The target was bacterial dihydrofolate reductase: MILSLIVAMTPSGLIGRDNQIPWHLRRDLRRFRRLTVGKPIIMGRKTFESIGRPLPKRPNIVLTRQAEFTAVAEDGHLHIAHSPAEALALAQAHLDETGEVFVIGGTAVYRAFLPQADRIYLTLVEADMAGDTYFPELIKLDTAVWREHERQSHPPDPQNPYPHHFITYHRHP

The starting nanobody, numbered sequentially along its chain, was: QVQLVESGGGLVQAEGSLRLSCLVSGDIFSLSLMGWYRQAPGKQREFVARILGEDSTRYADSVRGRFTISKDNSKKTLYLQMGSLQPEDTAVYYCRLISFTDYWGQGTQVTVSS

Computed backbone of the complex, before any changes:
């Protein structure tokens, strides 16, 4: 199992405002889909409610402390976990040939999995805005533990209004 | 706590050059965005240049080809090399660091005489 965080944030660590992503970057949405299709995704309850439905073509795992939380699993793609260990066990049962599972947010879920994560897929969005949801731990990544594996930089365009950078970090062995 | 101290401003004739420096007291992280902004009298503060990492730079169209942003991590210093200066470049120049908190320096005056 390869445990990966996938995160879009500003240089100030902003990841959300009013339970939504405060920017729209079509290139980042395509990248997210390409990386996660066919692979388990782990998210918190508020992130799931913000999306409004399970993301298609991949196992969705909702991590919540609410014992009575139930969601419709009509297509068999939705699973509920009540602990990080349970979420990982569910992810293990649904791995594709790559063995990769993605944590897609929010802040509390990122914090729960960061200590054991193997990879971080970061979209750094050069936006000068304020919000209410931050994940500053990525700004302080320990370079003795994490190495930058890849970086691709993109200028703004009509479908992507902010400069943005795709940065992949791998944990050192 | 991070503090930013600009220096290197002054009076220069048109077509002249200046090098601005910004000394950073405190930690600079690899994802921190550093840049220069300027404010001319009666105008809004405007973007001049920014740097992310060693080679990810961006410039305002009005300064492209004339100004160069750089940094020296060992000296914790951000630079702006300004060439071919024109009277329109007259402004207070501010150093900015975006990290957990948005930090601004106090500014350094650049005056370009014709």
């Amino acid at each position: 199992m390869i445990l990966s965080l996938i995160v879009a944030m500003t240089p100030s660590g902003l990841i959300g405002r009013d339970n939504q992503i405060p920017w729209h970057l079509r290139r980042d949405l395509r990248r997210f889909r390409r990386l996660t299709v066919g692979k388990p995704i782990i998210m918190g309850r508020k992130t799931f409610e913000s999306i409004g439905r399970p993301l298609p073509k991949r196992p969705n795992i909702v991590l919540t402390r609410q014992a009575e939380f139930t969601a419709v699993a009509e297509d068999g793609h939705l699973h509920i976990a009540h602990s990080p260990a349970e979420a990982l066990a569910l992810a293990q049962a649904h791995l594709d040939e790559t063995g990769e599972v993605f944590v897609i947010g929010g802040t509390a879920v990122y914090r729960a999995f960061l200590p054991q994560a193997d990879r971080i897929y970061l979209t750094l969005v050069e936006a000068d805005m304020a919000g209410d949801t931050y994940f500053p731990e990525l700004i302080k990544l320990d370079t003795a533990v994490w190495r930058e594996h890849e970086r691709q930089s993109h200028p703004p365009d009509p479908q992507n209004p902010y400069p943005h950078h795709f940065i992949t970090y791998h944990r050192h062995p | 706590q991070v503090q930013l101290v600009e220096s290197g401003g002054g009076l220069v004739q048109a077509e002249g050059s200046l090098r601005l420096s910004c000394l950073v007291s405190g930690d600079i992280f690899s994802l921190s965005l550093m840049g220069w902004y300027r404010q001319a009298p009666g105008k809004q503060r405007e973007f001049v240049a920014r740097i992310l990492g060693e080679d990810s730079t961006r410039y305002a169209d009005s300064v492209r080809g004339r100004f160069t942003i750089s940094k020296d991590n060992s000296k914790k210093t951000l630079y702006l090399q300004m060439g071919s200066l024109q009277p329109e470049d007259t402004a207070v120049y501010y150093c900015r660091l975006i990290s957990f908190t948005d930090y601004w320096g106090q500014g350094t005056q650049v005056t370009v005489s014709s």

Every structure and binding outcome described here was computed, and none was measured.

The first mutant was p.Leu52Thr/p.Ser99Leu. The binder's Leu52, in CDR2, rested against Leu124 and His165 on the target's strands, while its Ser99, in CDR3, only grazed the target's Pro11, Ser12 and Ile139. Computed binding went down, and the mutant could not be placed reliably. Threonine may have covered the strands less well, or leucine may have crowded position 99.

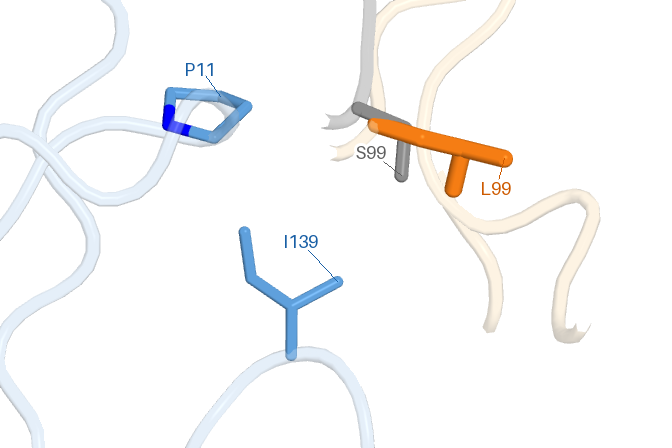
The p.Ser99Leu swap near Pro11 and Ile139, overlaid on the earlier pose, with the old side chain gray, the new one orange and target residues blue. Throughout, dashed lines are the polar contacts of just the one model drawn; the text follows the consensus of the predictions, so the two can differ.

Again from the starting design, p.Leu33Ser/p.Leu52Asn replaced the CDR1 leucine lying against the target's Pro11 and the leucine covering Leu124 and His165. The pair was predicted to weaken binding. No dependable pose emerged, plausibly because polar side chains made poor partners for these largely nonpolar surfaces.

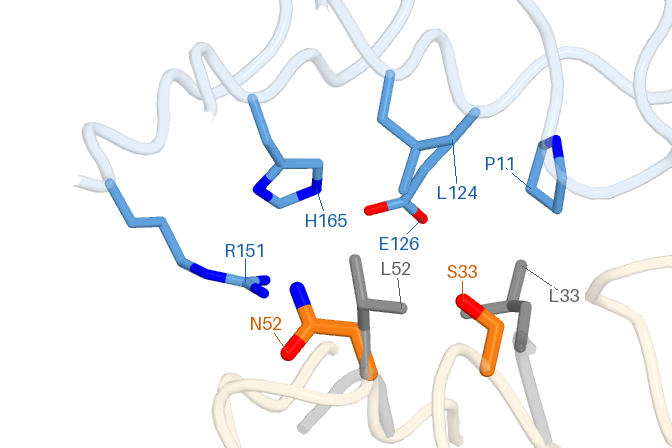
The p.Leu33Ser/p.Leu52Asn swaps overlaid on the earlier pose, with Pro11, Leu124 and His165.

In p.Phe29Tyr/p.Ser56Asp, the outgoing CDR1 phenylalanine leaned on the target's helical Ile139 and Lys140, and the CDR2 serine brushed Ser153 and His165. This mutant was expected to enhance affinity greatly, and it became the current lead. Both new residues kept their predecessors' contacts, and the binder's Leu33 now also reached the target's Glu126. Tyrosine preserved the ring while adding a hydroxyl, but the contacts did not explain so large a gain or show which swap supplied it.

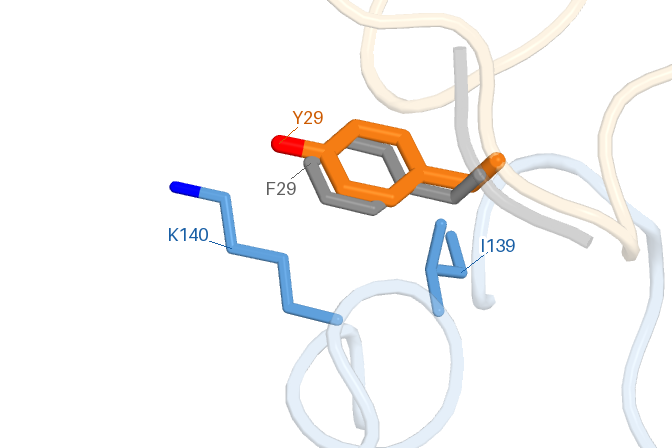
The p.Phe29Tyr swap beside Ile139 and Lys140.

The swap p.Arg50Ser removed a CDR2 arginine that formed a salt bridge with the target's Glu126. By the model, the mutant was far less likely to bind. Serine hardly reached the glutamate, and a new hydrogen bond from the binder's Asp56 to the target's His165 did not compensate. The position seemed to need arginine's length and positive charge.

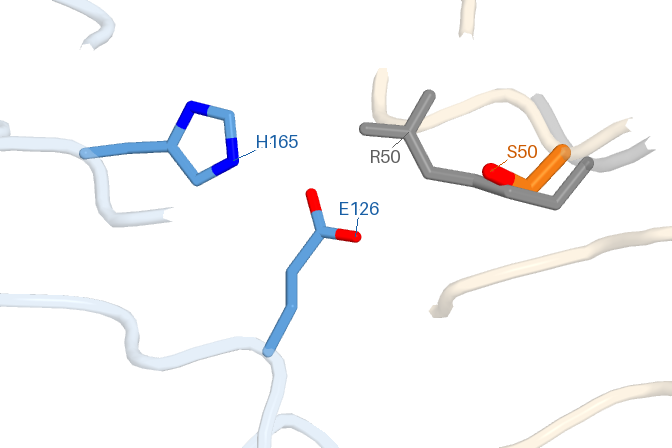
The p.Arg50Ser swap with Glu126 and His165.

Next came p.Leu31Ile/p.Ser99Ile. Leu31, in CDR1, sat against the target's Leu122, and Ser99 lay at the fringe of Pro11, Ser12 and Ile139. Computed binding fell sharply, with no trustworthy placement. Isoleucine branches close to the backbone, which could have spoiled the fit at either site even though it is as hydrophobic as leucine.

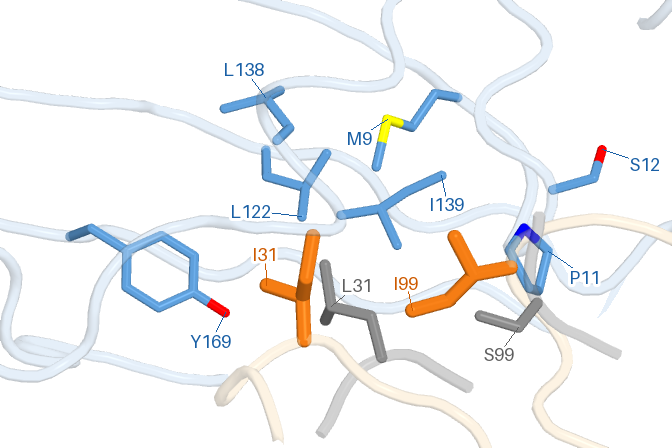
The p.Leu31Ile/p.Ser99Ile swaps among target residues including Pro11, Leu122 and Ile139.

With p.Phe100Leu, the change fell on a CDR3 ring that lay against the target's Pro136, Ile139 and Lys140. It was predicted to strengthen binding and was carried into the current lead, joining Tyr29 and Asp56. Leucine retained the ring's partners, and the binder's Leu31 gained contact with Ile139. A smaller hydrophobic side chain may have let CDR1 and CDR3 settle more closely around the helix.

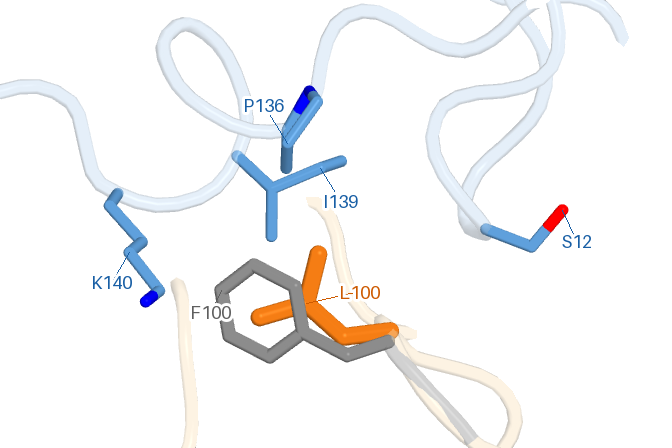
The p.Phe100Leu swap facing Pro136, Ile139 and Lys140.

The mutant p.Asp56Thr altered a residue in only glancing contact with the target's Ser153 and His165. Expected affinity was reduced. Threonine skimmed the same residues and also Arg151, while the binder's Arg50 added close contact with Glu126. These contacts did not account for the decline, although aspartate's charge may have been useful near the target's Arg151.

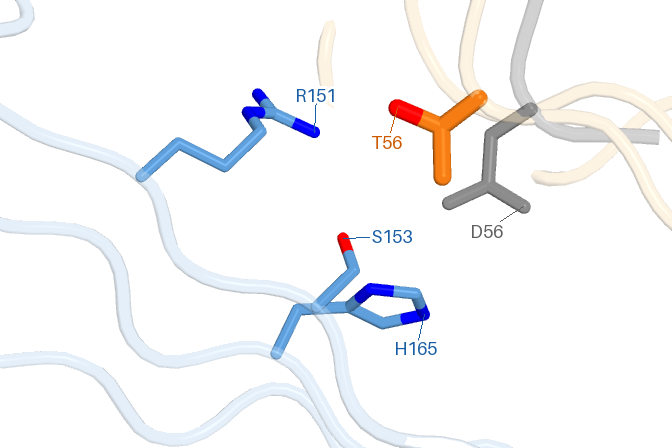
The p.Asp56Thr swap near Arg151, Ser153 and His165.

In CDR3, p.Ile98Leu/p.Leu100Phe changed an isoleucine that just reached the target's Pro11 and the leucine set against Pro136, Ile139 and Lys140. The model rated this mutant less likely to bind. Leu98 pressed more fully on Pro11 and Phe100 kept the helix contacts, but the binder's Leu31 lost Ile139. That reversal fitted the earlier preference for leucine at 100, though the effect of Leu98 was not isolated.

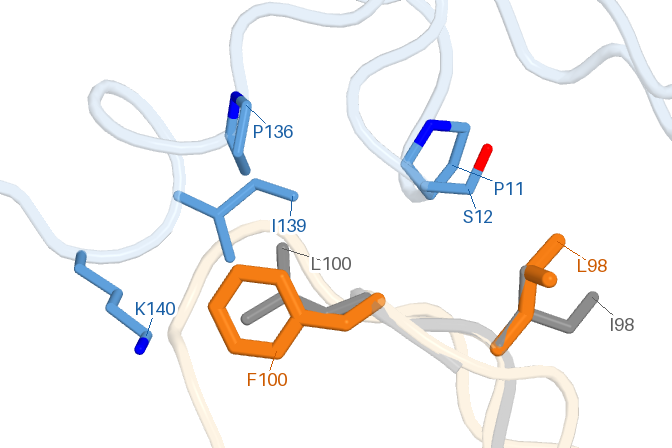
The p.Ile98Leu/p.Leu100Phe swaps with Pro11, Ser12, Pro136, Ile139 and Lys140.

The swaps p.Leu33Arg/p.Ser99Asp put charges in place of the leucine touching the target's Pro11 and Glu126 and the serine bordering Pro11, Ser12 and Ile139. A large drop in computed binding followed, and the pose was uncertain. Arginine might have paired with Glu126, but either new charge could have been costly to strip of water beside Pro11.

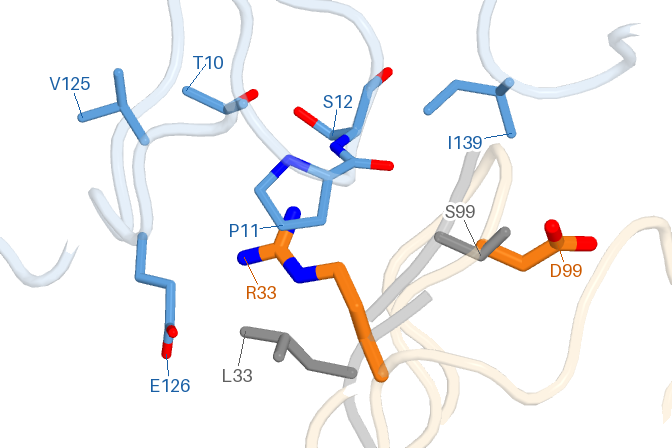
The p.Leu33Arg/p.Ser99Asp swaps overlaid on the earlier pose, near Pro11, Ser12, Glu126 and Ile139.

Prolines entered with p.Leu31Pro/p.Leu52Pro, where Leu31 had spanned the target's Leu122 and Ile139 and Leu52 had covered Leu124 and His165. They were expected to reduce affinity severely. The model found no convincing arrangement. Proline lacks leucine's reach and restricts the backbone, so either loop may have lost both contact and shape.

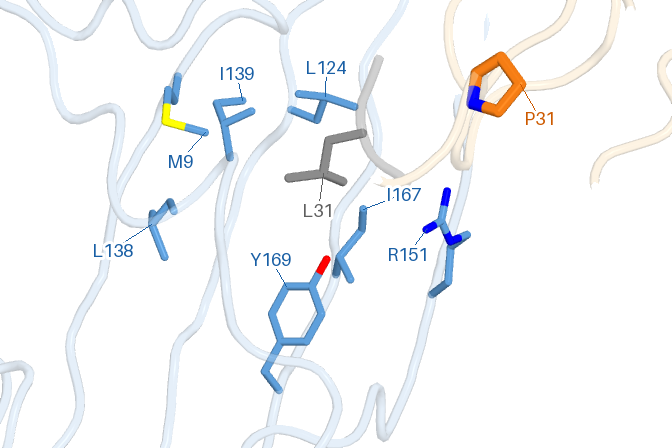
The p.Leu31Pro swap overlaid on the earlier pose, among residues including Leu124, Leu138 and Ile139.

The mutant p.Ile98Val/p.Ser99Tyr exchanged neighbors with light contacts, Ile98 to the target's Pro11 and Ser99 to Pro11, Ser12 and Ile139. Predicted binding weakened considerably. Val98 settled against Pro11 and Ser12, Tyr99 met Ile139, and the binder's Leu100 made a backbone-to-backbone hydrogen bond with Ser12. However, Leu100 left Ile139 and Lys140, and the binder's Leu33 left Glu126. The bulky tyrosine may have displaced CDR3, trading established contacts for less useful ones.

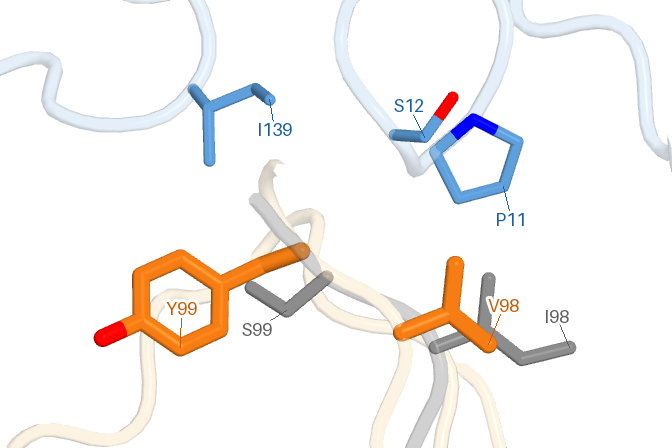
The p.Ile98Val/p.Ser99Tyr swaps beside Pro11, Ser12 and Ile139.

The swap p.Tyr29Phe took the hydroxyl off the ring lying against the target's Ile139 and Lys140. Computed binding went down steeply, leaving no reliable pose. The hydroxyl therefore appeared important in the current lead, although no hydrogen bond had been identified for it. Since the starting design had docked with phenylalanine here, the effect may have depended on the other swaps.

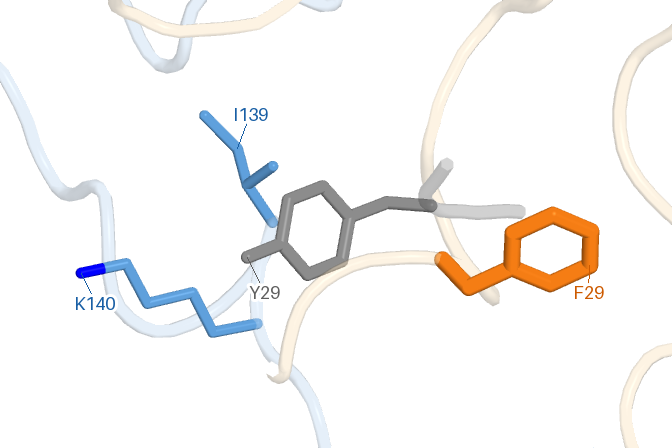
The p.Tyr29Phe swap next to Ile139 and Lys140.

Through p.Asp56Asn, the aspartate skirting the target's Ser153 and His165 became a neutral residue of similar shape. This was predicted to weaken binding, even though asparagine formed a hydrogen bond to Ser153. Together with the threonine result, it suggested that negative charge mattered more here than an added local contact.

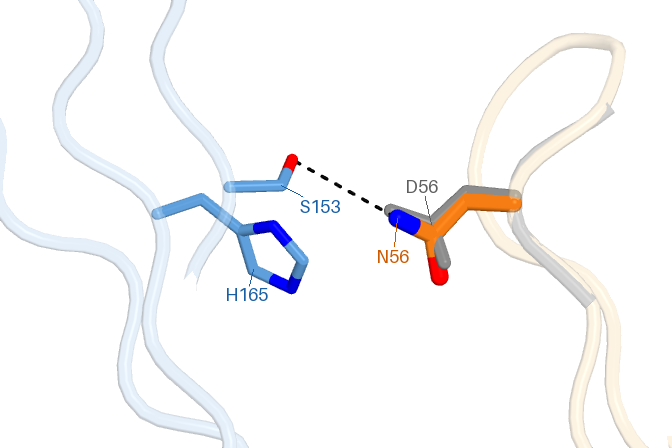
The p.Asp56Asn swap with Ser153 and His165.

In p.Leu31Pro/p.Leu100Pro, the outgoing leucines shared the target's Ile139, with Leu31 also meeting Leu122 and Leu100 meeting Pro136 and Lys140. Binding became much less likely, by the model, and no placement was credible. Lost hydrophobic coverage and distorted loops were both plausible causes, and neither proline could be blamed alone.

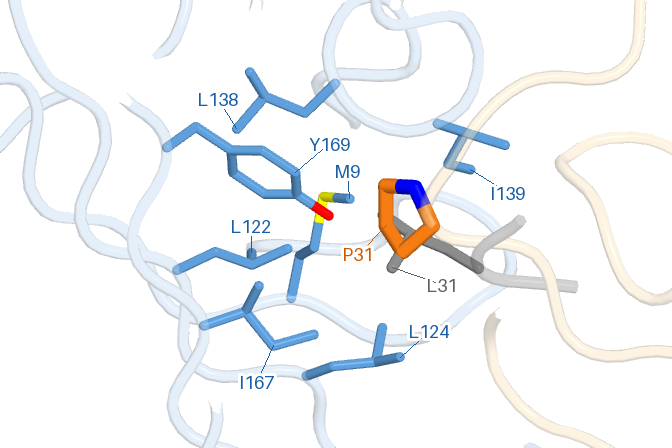
The p.Leu31Pro swap amid target residues including Leu122, Leu124 and Ile139.

The swap p.Tyr29His offered a different ring where tyrosine lay along the target's Ile139 and Lys140. Expected affinity was greatly reduced, and the complex could not be modelled with confidence. Histidine is smaller and more polar, so it probably covered the helix poorly. Like phenylalanine, it also lacked the distant hydroxyl.

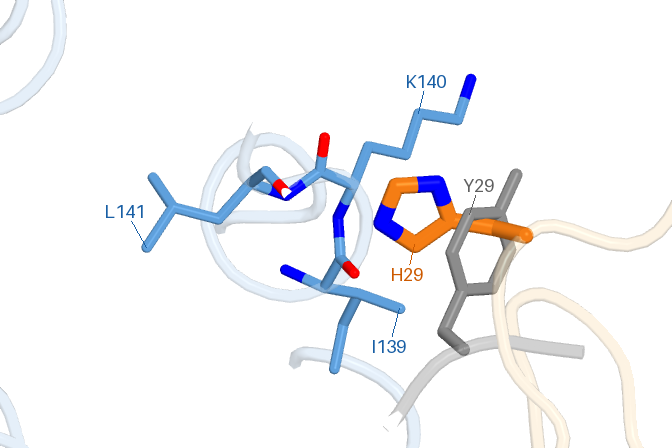
The p.Tyr29His swap overlaid on the earlier pose, with Ile139, Lys140 and Leu141.

With p.Arg96Tyr, CDR3 gave up the arginine that formed a salt bridge to the target's Asp128. The model predicted far weaker binding and gave no settled pose. A neutral ring could not replace the charge pairing, which likely helped to hold the nanobody against this acidic loop.

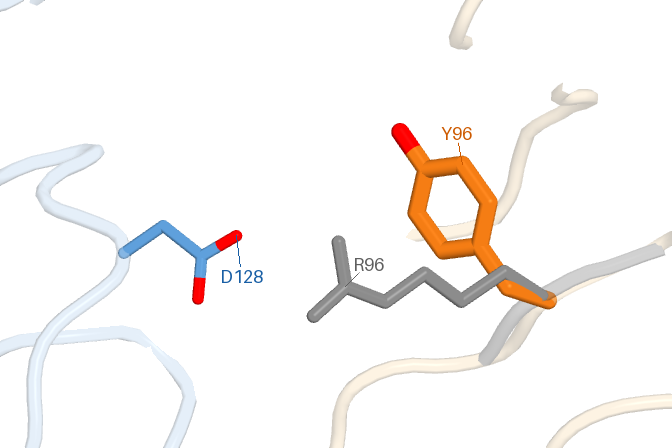
The p.Arg96Tyr swap overlaid on the earlier pose, opposite Asp128.

The mutant p.Leu52Asp changed only the leucine over the target's Leu124 and His165. Computed binding went far down, again without a dependable placement. A carboxylate would have been poorly accommodated against Leu124 and possibly repelled by nearby Glu126. This single swap supported a need for nonpolar bulk, consistent with the paired mutants carrying threonine, asparagine or proline here.

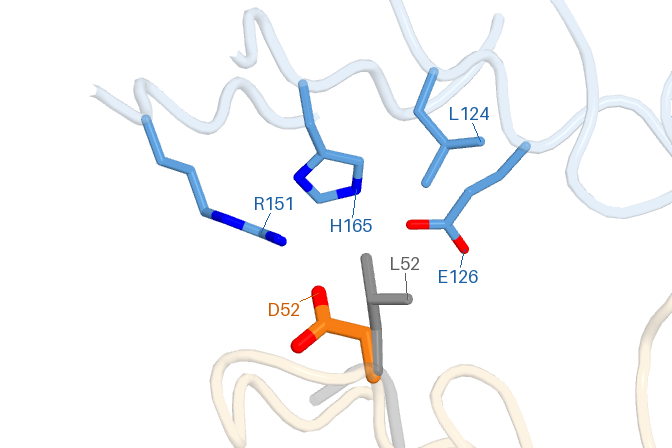
The p.Leu52Asp swap overlaid on the earlier pose, with Leu124, Glu126, Arg151 and His165.

In p.Ser99Phe/p.Leu100Arg, the serine had lightly touched the target's Pro11, Ser12 and Ile139, and the leucine had rested on Pro136, Ile139 and Lys140. The combination was expected to reduce affinity strongly. Its pose remained unresolved. Phenylalanine may have been too large, while arginine would have brought positive charge to a hydrophobic patch beside Lys140.

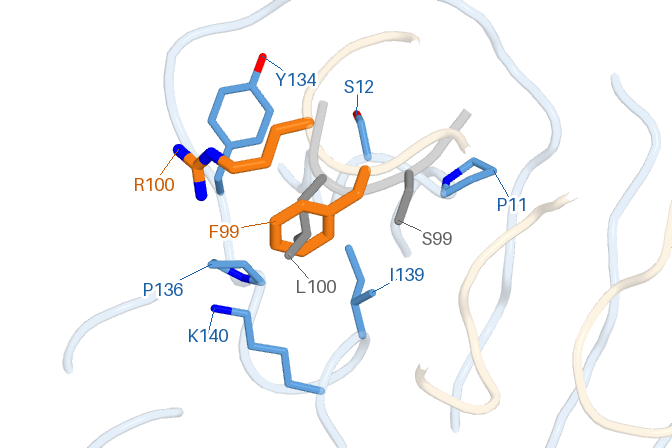
The p.Ser99Phe/p.Leu100Arg swaps near Pro11, Ser12, Pro136, Ile139 and Lys140.

The best design overall carried p.Phe29Tyr/p.Ser56Asp/p.Phe100Leu. It was predicted to bind far more strongly than the start, with moderate confidence in its interface.

Its sequence was: QVQLVESGGGLVQAEGSLRLSCLVSGDIYSLSLMGWYRQAPGKQREFVARILGEDDTRYADSVRGRFTISKDNSKKTLYLQMGSLQPEDTAVYYCRLISLTDYWGQGTQVTVSS

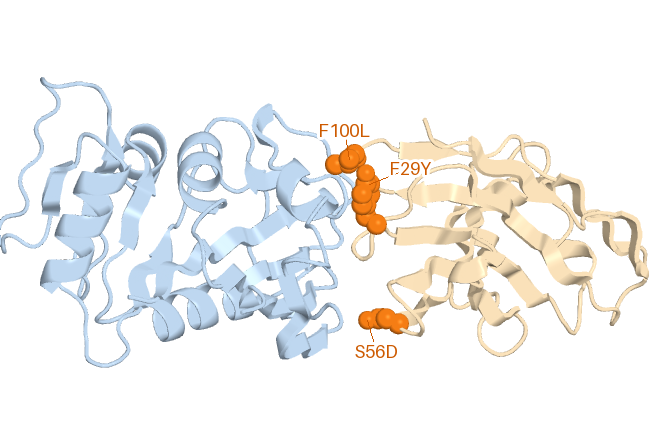
The whole final complex, with the target pale blue, the binder pale orange and side chains that differ from the start as orange spheres.

For this target, the predictions favored hydrophobic coverage supported by salt bridges. The binder's Tyr29, Leu31 and Leu100 gathered around the target's Ile139, with tyrosine preferred at 29 and leucine over phenylalanine at 100. Leu31 also covered the target's Leu122, Leu52 covered Leu124 and His165, and Leu33 met Pro11 and Glu126, although positions 31 and 33 were only changed in pairs. The binder's Arg50 and Arg96 supplied positive partners for the target's Glu126 and Asp128, and aspartate was preferred at 56 despite its faint contacts. The binder's Arg58 touched the target's Pro163 but was never varied.

The predictions argued against removing either bridging arginine and against putting polar residues, charges or prolines in place of the interface leucines. They also favored keeping a small serine at 99, though every replacement there came with a second swap. An extra hydrogen bond or contact was no guarantee of better computed binding, particularly when a charge or existing hydrophobic coverage was given up for it.